# Mutating a nanobody against alkylmercury lyase

The target was alkylmercury lyase from the Bacteroidota/Chlorobiota group, possibly a single domain of the protein.

Target sequence: MEKIKIEFQYFENCPNHEAMRQNLIEAIKGIENKIELTEVKVENEEVARRVSFRGSPTILINGKDLIDMPAPENPKLACRFYPGGIPSPEEIRERILG

Starting nanobody, numbered sequentially along the chain: QVQLQESGGGLVQAGGSLRLSCAASGRNSNFWLMGWFRQAPGKEREFVAAVLWTRGRTYYADSVKGRFTISRDNAKNTVFLQMNSLKPEDTAVYYCAGGFGGLDSSGNPLDVYWGKGTQVTVSS

The two are predicted to dock like this:
């Protein structure tokens, strides 16, 4: 059974990661058995480089960013700008199911 | 080498409309996200609207929803902001922006290319 791989990346000093986590949990309700969910706590610049961190919070679905931000050339330990606010559960589910 | 050129600002009466344009040119001017911010005198620059280049998904600040529409012309690498039902509170310098790598410690966007800005003045 091929599962959809979701990676949730966050830096604890940035806002919105708890709210995004809750939105993600809501988005996968009813399809959890199709999901392989991994959380990555991005604590320092080494981890940020290792995961090509786009800033906190980030959701990757099968390696692709939720709102199509490309992997940065110089990942940094940073907070992420989401235009209009963090994605809703509906927007996240839409991107998961495609 | 990336250049963002705004146009379309001006003076307009409350209730009126303006259309802003921003053309991106130069090497690496194909941004994944482009949009508009504005700054009124004595206030911090604030988000207005943005569009994802890949899918055309749009985003708006609550203060402009229903009145402003962002759109794009991929062939011309240009974004537009149609501003309807303008209010004196919309008076600001409007900046075109592209890129968006993150936020600094003060909450300001990082790795953003900015235009020079265009003044919009809405009189009562």
């Amino acid at each position: 059974m091929e599962k959809i791989k979701i990676e949730f990346q966050y830096f604890e000093n940035c806002p919105n990661h708890e709210a995004m986590r809750q939105n993600l949990i809501e988005a996968i309700k009813g399809i959890e058995n199709k999901i392989e969910l991994t959380e990555v706590k991005v604590e320092n610049e080494e981890v940020a480089r290792r995961v090509s961190f786009r800033g906190s919070p980030t959701i990757l679905i099968n390696g692709k960013d939720l709102i199509d931000m490309p992997a940065p050339e110089n990942p940094k330990l940073a907070c992420r700008f989401y235009p209009g606010g963090i994605p809703s559960p509906e927007e996240i589910r839409e991107r998961i199911l495609g | 080498q990336v250049q963002l050129q705004e146009s379309g600002g001006g003076l307009v009466q409350a209730g009126g409309s303006l259309r802003l344009s921003c053309a991106a040119s130069g090497r690496n001017s194909n941004f994944w996200l482009m949009g508009w911010f504005r700054q009124a005198p004595g206030k911090e620059r604030e988000f207005v609207a943005a569009v994802l280049w890949t899918r055309g998904r749009t985003y708006y600040a609550d203060s402009v929803k229903g009145r402003f529409t962002i759109s794009r012309d991929n062939a011309k690498n240009t974004v537009f902001l149609q501003m309807n039902s303008l209010k004196p509170e919309d008076t600001a310098v409007y900046y075109c922006a592209g890129g968006f790598g993150g936020l600094d410690s003060s909450g300001n966007p990082l790795d953003v290319y900015w235009g020079k800005g265009t003044q919009v003045t809405v009189s009562s």

All structures and binding effects described here were computed, and none was measured.

## Step 1: L52E

The mutation L52E, in the binder's CDR2, decreased predicted affinity sharply. Leu52 had rested against the target's Ile67. Glutamate gave up that hydrophobic contact, and although it formed a salt bridge with the target's Arg95, it also brought a negative charge close to the target's Asp68. The binder's Thr54 lost its hydrogen bond to that aspartate too.

A new salt bridge has to be weighed against everything else the charge meets. Here, repulsion and the cost of stripping water from a carboxylate probably outweighed it. The starting design was kept.

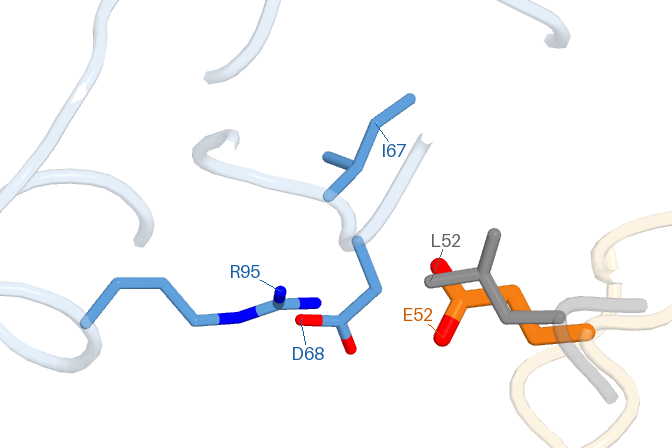
L52E beside the target's Ile67, Asp68 and Arg95, with the old side chain in gray, the new one in orange and target residues in blue. Here and below, any dashes link polar atoms that lie close in one sampled model; a bond that most other predictions lack is treated as absent in the text.

## Step 2: W32F and L52I

With W32F in CDR1 and L52I in CDR2, the modelled interaction became much weaker. The binder's Trp32 had lain across the target loop formed by Ile67, Asp68, Met69 and Pro70, and the smaller phenylalanine no longer reached Ile67. The binder's Ile52 still touched Ile67, as leucine had.

Reduced ring coverage or the stiffer, branched shape of isoleucine could have mattered, but these modest contact changes did not explain so large a drop. Neither mutation was retained.

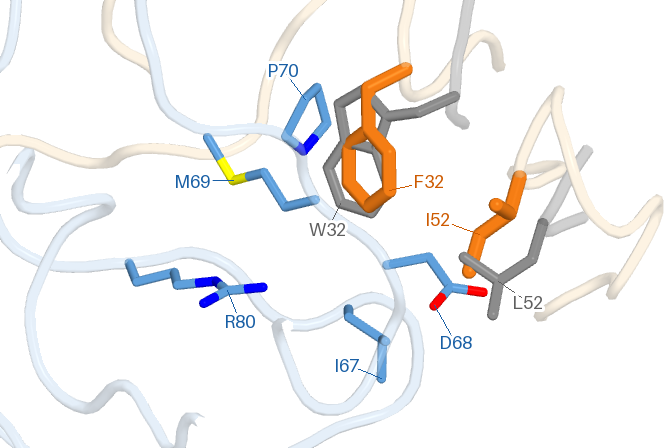
W32F and L52I, with the target's Ile67, Asp68, Met69, Pro70 and Arg80.

## Step 3: G102Y and L110I

Predicted affinity increased when G102Y and L110I were introduced in CDR3. The binder's Gly102 had only grazed the target's Cys79. Tyrosine at this position lay against the target's Arg54, Gly55, Lys76 and Ala78, and hydrogen-bonded to the backbone of Phe53 and Lys76. At binder position 110, leucine had made no lasting contact, and isoleucine just brushed the target's Lys76.

Tyrosine combines a broad ring with a polar tip, which suits a surface offering both packing and exposed backbone. The contacts suggested it was the main contributor, although the mutations were not tested separately. Both were carried forward in the best design so far.

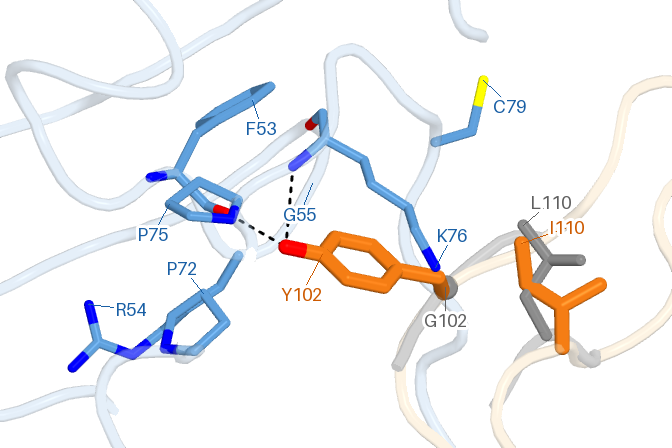
G102Y and L110I, with target residues including Phe53, Arg54, Gly55, Lys76 and Cys79.

## Step 4: L52Y and Y102W

The pair L52Y and Y102W was predicted to destabilize the complex. The binder's Tyr52 kept the contact with the target's Ile67 and also reached Pro83. Trp102 spread onto the target's Met69 and Pro72 but left Gly55, and a hydrogen bond to the backbone of Arg54 replaced those to Phe53 and Lys76.

Elsewhere in the binder, Ser105 gained contact with the target's Asn13, but framework residue Phe47 came away from Phe81 and Pro83, and Thr54 lost its bond to Asp68. The larger rings may have shifted how the nanobody sat. The pair was dropped.

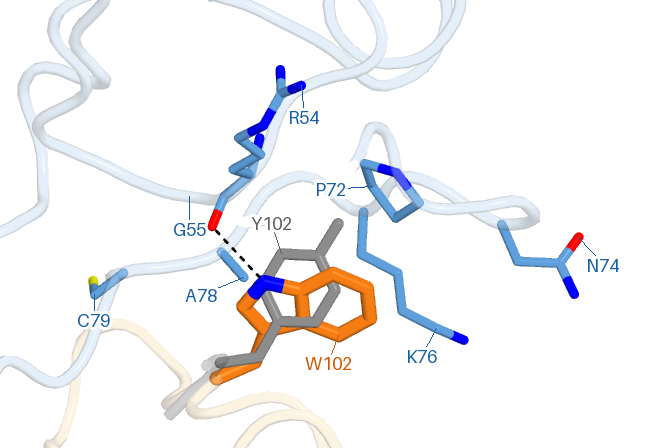
Y102W among target residues including Arg54, Gly55, Pro72, Lys76 and Ala78.

## Step 5: L52F and Y102Q

Combining L52F with Y102Q caused a large decrease in predicted affinity. The binder's Phe52 made only marginal contact with the target's Ile67, despite being larger than leucine. Gln102 touched the target's Arg54 and Met69 and bonded to the Arg54 backbone, but lacked tyrosine's contacts with Phe53, Gly55, Lys76 and Ala78.

Packing thinned at both sites, so either mutation could have been responsible. The step 3 design remained the best so far.

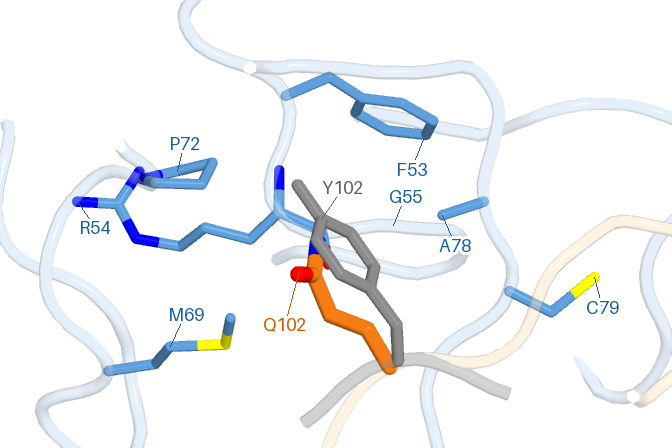
Y102Q with target residues including Phe53, Arg54, Gly55, Met69 and Ala78.

## Step 6: Y102R

Y102R left predicted affinity about the same. The binder's Arg102 exchanged tyrosine's backbone hydrogen bonds for one to the target's Arg54, and lay along Arg54, Met69 and Pro72. The salt bridge between the binder's Asp111 and the target's Lys76 disappeared, as did contacts from binder Trp32 to target Asp68 and binder Leu103 to target Arg80.

Arginine also has a long body and a hydrogen-bonding end, which may have compensated for those losses. Tyrosine's exact contacts were apparently replaceable, but with nothing gained it stayed.

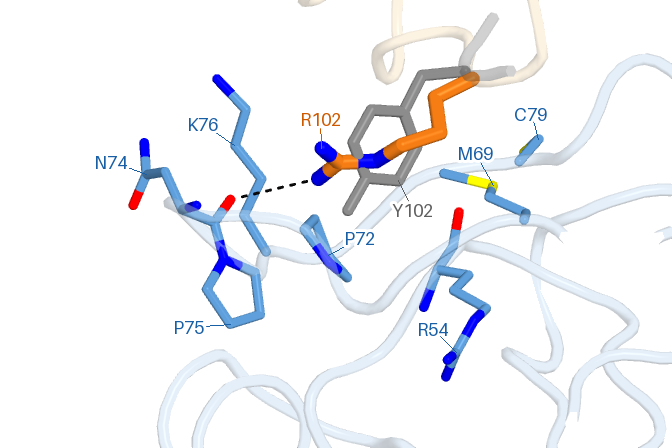
Y102R near target residues including Arg54, Met69, Pro72 and Lys76.

## Step 7: L52V and G101D

The modelled interaction was essentially unchanged by L52V and G101D. The binder's shorter Val52 had no persistent target contact. Asp101, in CDR3, preserved glycine's backbone hydrogen bond with the target's Phe81 and added contact with Met69. The binder's Thr54 lost its bond to the target's Asp68, while Arg55 shifted its packing from the target's Arg95 to Asp68.

Either the losses were cheap or the gains offset them. In this combination, at least, neither the position 52 contact nor the Thr54 bond was indispensable. The mutations were not adopted.

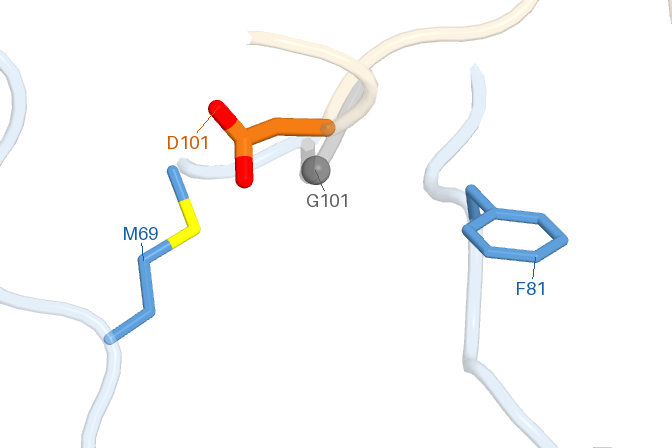
G101D next to the target's Met69 and Phe81.

## Step 8: L52Y

On its own, L52Y decreased predicted affinity. The binder's Tyr52 again touched the target's Ile67 and Pro83, and further contacts appeared from binder Leu33, Tyr59 and Tyr102 to target Phe81, Gly84 and Pro75, respectively. Against that, the binder's Thr54 lost its bond to Asp68, its Arg55 stopped packing against Arg95, and its Phe100 left Phe81.

Such widespread rearrangement suggested that the ring fitted only by displacing its neighbors. Added contacts did not amount to a better fit, and leucine was kept.

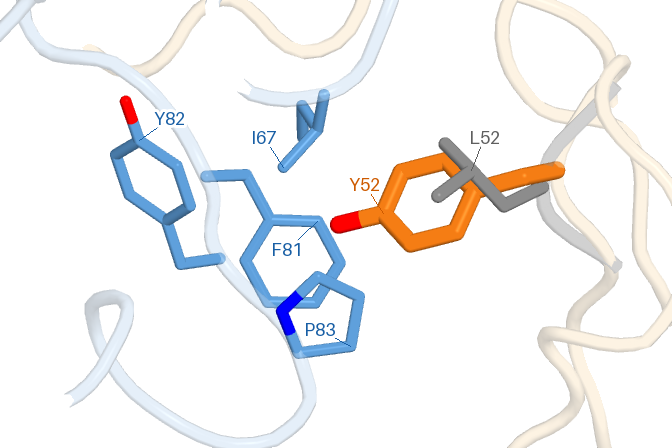
L52Y with the target's Ile67, Phe81, Tyr82 and Pro83, the old binder laid onto the new pose.

## Step 9: Y59L

The CDR2 mutation Y59L made the modelled interaction weaker. Leucine still touched the target's Pro83, as the binder's Tyr59 had, but the binder's Leu52 lost contact with the target's Ile67. Aromatic rings often pack well against proline, and tyrosine may also have helped hold CDR2 in position. Tyr59 therefore remained.

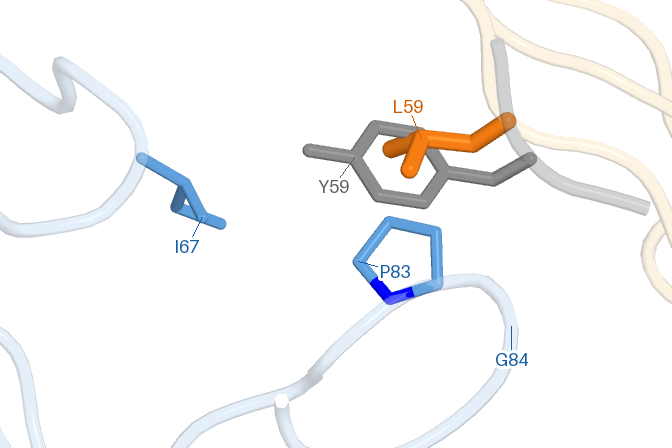
Y59L beside the target's Ile67, Pro83 and Gly84.

## Step 10: Y102W

Tested alone, Y102W was predicted to destabilize the complex. The binder's Trp102 covered the same target residues as tyrosine, namely Arg54, Gly55, Lys76 and Ala78, and added Met69 and Pro72. However, it made no hydrogen bond to the target's backbone.

Tyrosine and arginine had both placed a polar tip against backbone here, so the likely lesson was that extra surface could not make up for poorly placed polar groups. The mutation was discarded.

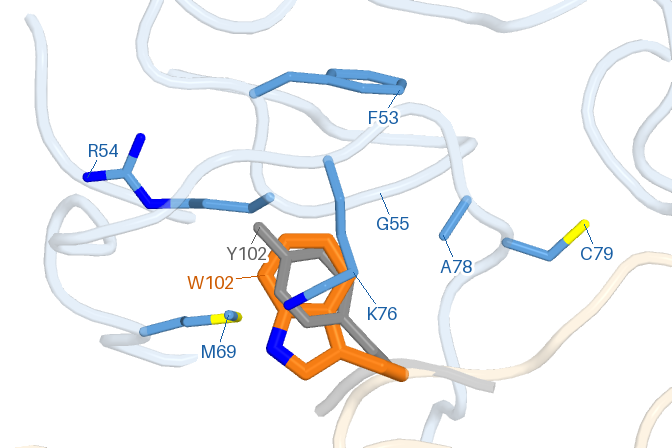
Y102W with target residues including Phe53, Arg54, Gly55, Met69, Lys76 and Ala78.

## Step 11: W32F and Y102L

Predicted affinity fell with W32F and Y102L. The binder's Phe32 again covered only part of the target loop, this time missing Pro70. Leu102, whose side chain cannot hydrogen-bond, merely skimmed the target's Arg54, Gly55, Met69, Ala78 and Cys79. The binder's Thr54, Arg55 and Phe100 also rearranged, losing contacts with the target's Asp68, Arg95 and Phe81, although Arg55 gained packing against Asp68.

Both smaller side chains plausibly contributed, and neither was carried forward.

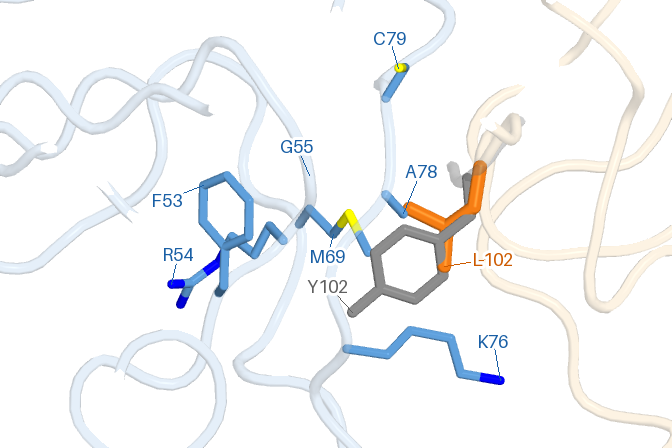
Y102L near target residues including Arg54, Gly55, Met69, Ala78 and Cys79.

## Step 12: L52K and F100W

L52K together with F100W weakened the modelled interaction. The binder's Lys52 abandoned the target's Ile67 and formed a salt bridge with Asp68, but sat close to the positive Arg95. The binder's Arg55 also stopped packing against Arg95. In CDR3, Trp100 touched the target's Phe81 just as phenylalanine had.

This mirrored step 1: with Asp68 and Arg95 both nearby, either charge at position 52 met a partner and a rival. That was a plausible cause, though a cost from Trp100 could not be excluded. The best design so far was unchanged.

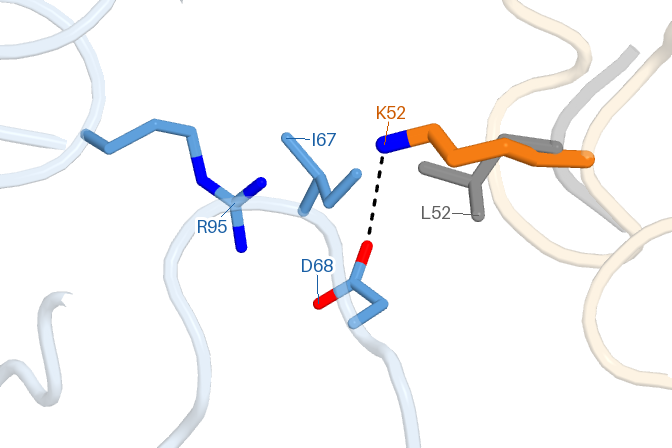
L52K beside the target's Ile67, Asp68 and Arg95.

## Step 13: L103S

The CDR3 mutation L103S was predicted to stabilize the complex. The binder's Leu103 had lain against the target's Cys79, Arg80 and Phe81, with a backbone-to-backbone hydrogen bond to Cys79. Serine preserved that bond and the Phe81 contact, and traded the remaining packing for a hydrogen bond to the Arg80 backbone. The binder's Tyr102 now also reached the target's Met69, and its Pro109 met Phe81.

A small polar side chain probably suited this exposed backbone and let the loop settle more closely. L103S joined G102Y and L110I in the best design so far.

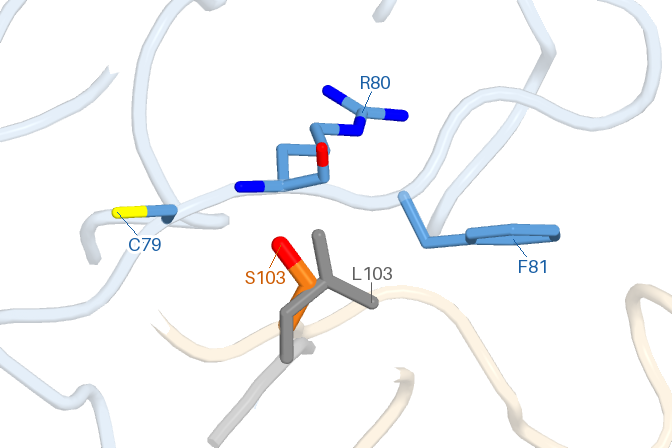
L103S against the target's Cys79, Arg80 and Phe81.

## Step 14: S105A

S105A, also in CDR3, made no appreciable difference to predicted affinity. Serine and alanine alike only brushed the target's Asn13, Pro15 and Cys79. Unlike the hydroxyl of the binder's Ser103, this one appeared to contribute little. Serine was left in place.

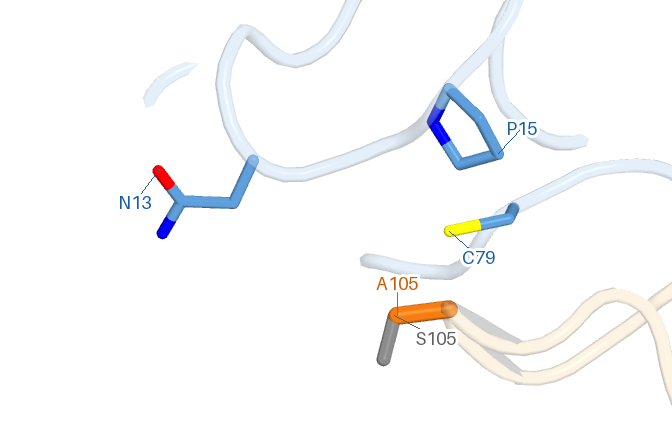
S105A near the target's Asn13, Pro15 and Cys79.

## Step 15: W32Y and P109L

The modelled interaction got weaker with W32Y in CDR1 and P109L in CDR3. The binder's Tyr32 retained the target's Met69 and Pro70 but lost Ile67 and Asp68. Leu109 touched the target's Phe81 as proline had, while the binder's Ser103 slipped away from that ring.

Once more, a single ring covered less than tryptophan, and removing proline may also have loosened CDR3. The effects could not be separated, and both mutations were dropped.

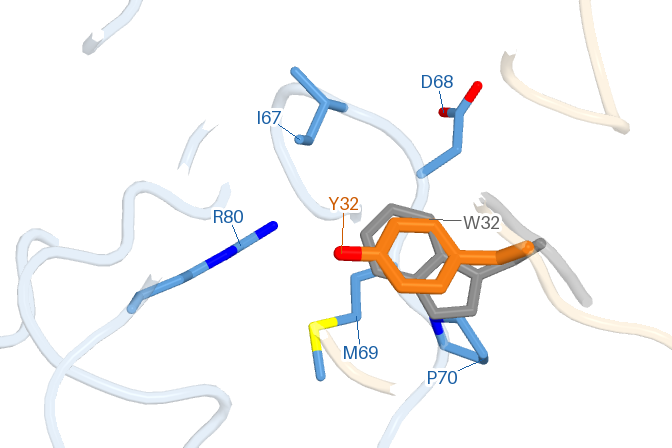
W32Y with the target's Ile67, Asp68, Met69, Pro70 and Arg80.

## Step 16: R55N and S103R

Predicted affinity decreased steeply with R55N in CDR2 and S103R in CDR3. The binder's Asn55 replaced a salt bridge to the target's Asp68 with a neutral hydrogen bond. It escaped the like charge of the target's Arg95 but also lost its packing there. Arg103 kept the backbone bond to the target's Cys79 and the Phe81 contact, but not serine's bond to Arg80.

The binder's Leu52, Thr54 and Tyr102 also lost their respective contacts with the target's Ile67, Asp68 and Met69. Disturbing two polar anchors at once probably explained the size of the drop. The step 13 design stood.

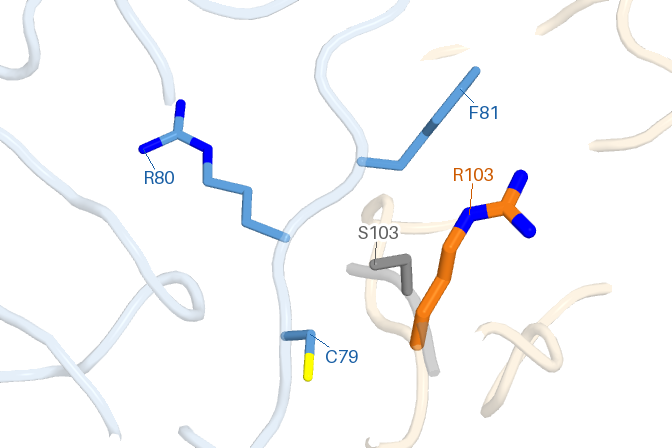
S103R beside the target's Cys79, Arg80 and Phe81.

## Step 17: N28T

With N28T in CDR1, predicted affinity held roughly steady. Neither asparagine nor threonine engaged the target consistently, so a neutral result was unsurprising. The binder's Phe47 picked up contact with the target's Gly84, to no evident benefit, and Asn28 was retained.

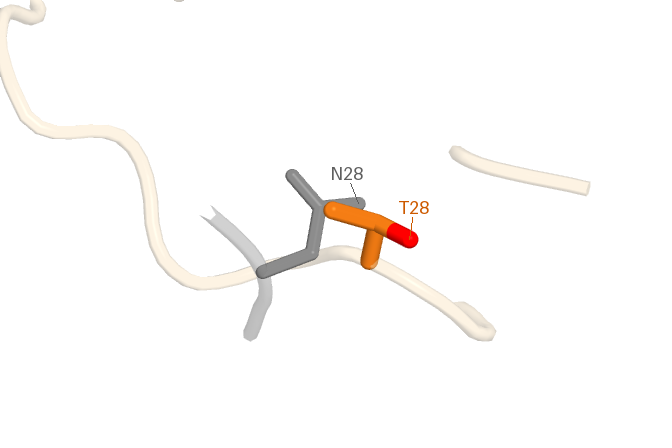
N28T with the old binder laid onto the new pose and no target residue near enough to be drawn.

## Step 18: T54V and S105A

T54V in CDR2, paired with S105A, was predicted to destabilize the complex. The binder's Thr54 had touched and hydrogen-bonded to the target's Asp68, whereas valine made no stable contact. Ala105 stayed at the fringe of the interface. The binder's Arg55 gained packing against Asp68, and its Tyr102 lost the target's Met69.

Because S105A alone had been neutral, T54V was the likely cause. Valine resembles threonine in shape but offers a carboxylate a methyl group in place of a hydroxyl. Neither mutation was kept.

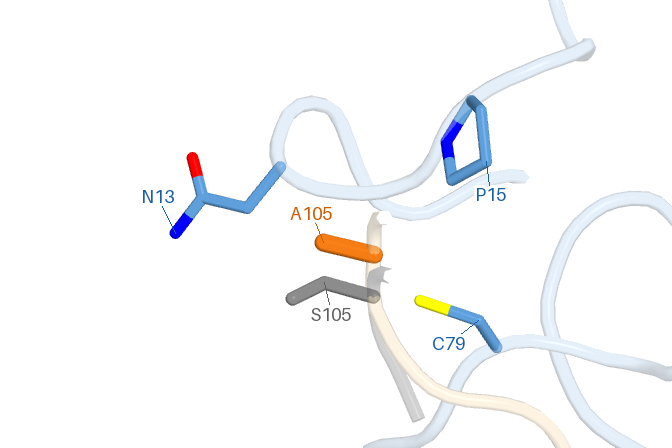
S105A with the target's Asn13, Pro15 and Cys79.

## Step 19: L33M and P109S

L33M in CDR1 and P109S in CDR3 lowered predicted affinity. The binder's Met33 still touched the target's Pro83, and Ser109 still touched Phe81. The visible damage was at the binder's Tyr102, which lost its hydrogen bonds to the backbone of the target's Phe53 and Lys76, along with its Gly55 contact.

As in step 15, replacing Pro109 coincided with losses elsewhere in CDR3. This hinted that proline braced the loop, although it was never mutated alone. The pair was not adopted.

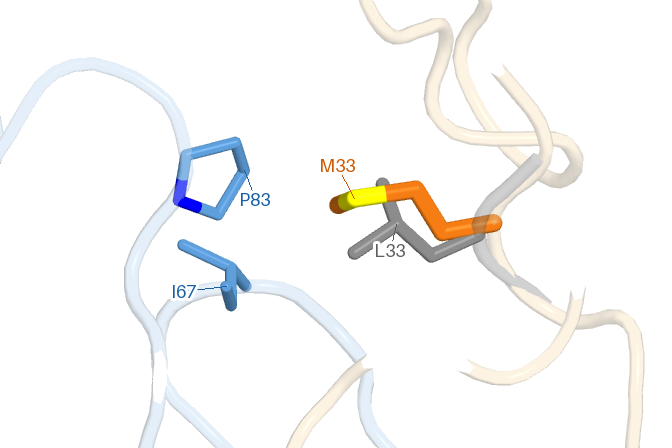
L33M near the target's Ile67 and Pro83.

## The final design: G102Y, L103S and L110I

The best design overall came from step 13 and carried three CDR3 mutations. Its predicted affinity was much higher than that of the starting nanobody, and its interface was modelled with confidence.

Final sequence: QVQLQESGGGLVQAGGSLRLSCAASGRNSNFWLMGWFRQAPGKEREFVAAVLWTRGRTYYADSVKGRFTISRDNAKNTVFLQMNSLKPEDTAVYYCAGGFGYSDSSGNPIDVYWGKGTQVTVSS

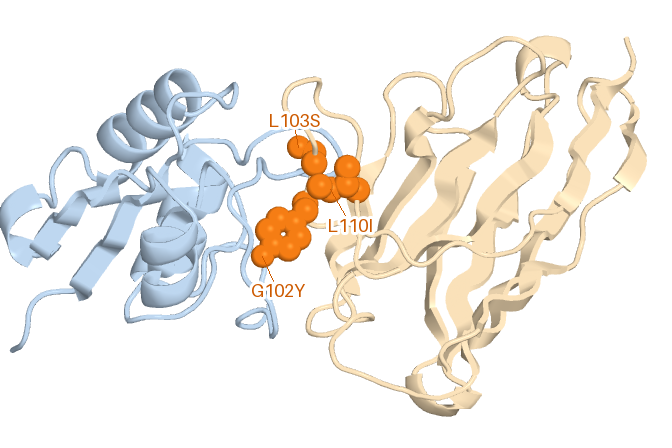
The final complex, with the target in pale blue, the binder in pale orange and the side chains that differ from the start as orange spheres.

## What the predictions favor against this target

The predictions favor a largely hydrophobic cradle around the target's Phe81 and Pro83. Binder residues Phe37, Phe47, Phe100 and Pro109 met the former, and Leu33, Phe47, Ala50 and Tyr59 met the latter. Tyrosine was preferred to leucine at position 59, and Pro109 appeared worth preserving.

Along the target's Cys79 to Phe81, they favor backbone hydrogen bonds from binder positions 101 and 103, with a small hydroxyl side chain at 103. Position 102 seems to need a long side chain whose polar tip reaches target backbone near Arg54. Tyrosine and arginine did about equally well there, and tryptophan did less well.

At the target's Ile67 to Pro70, the predictions favor the broad ring of binder Trp32, although its smaller replacements were only tried alongside other mutations. The target's Asp68 was well served by the hydroxyl of binder Thr54 and the charge of binder Arg55. Further salt bridges joined binder Arg57 to target Glu91 and binder Asp111 to target Lys76, but neither binder residue was mutated.

Binder position 52 is best left modest in size and aliphatic, with leucine the safest choice. The predictions argue against aromatic bulk there, and against charges caught between the target's Asp68 and Arg95. Conservative mutations at the peripheral binder positions 28 and 105 offered no predicted gain.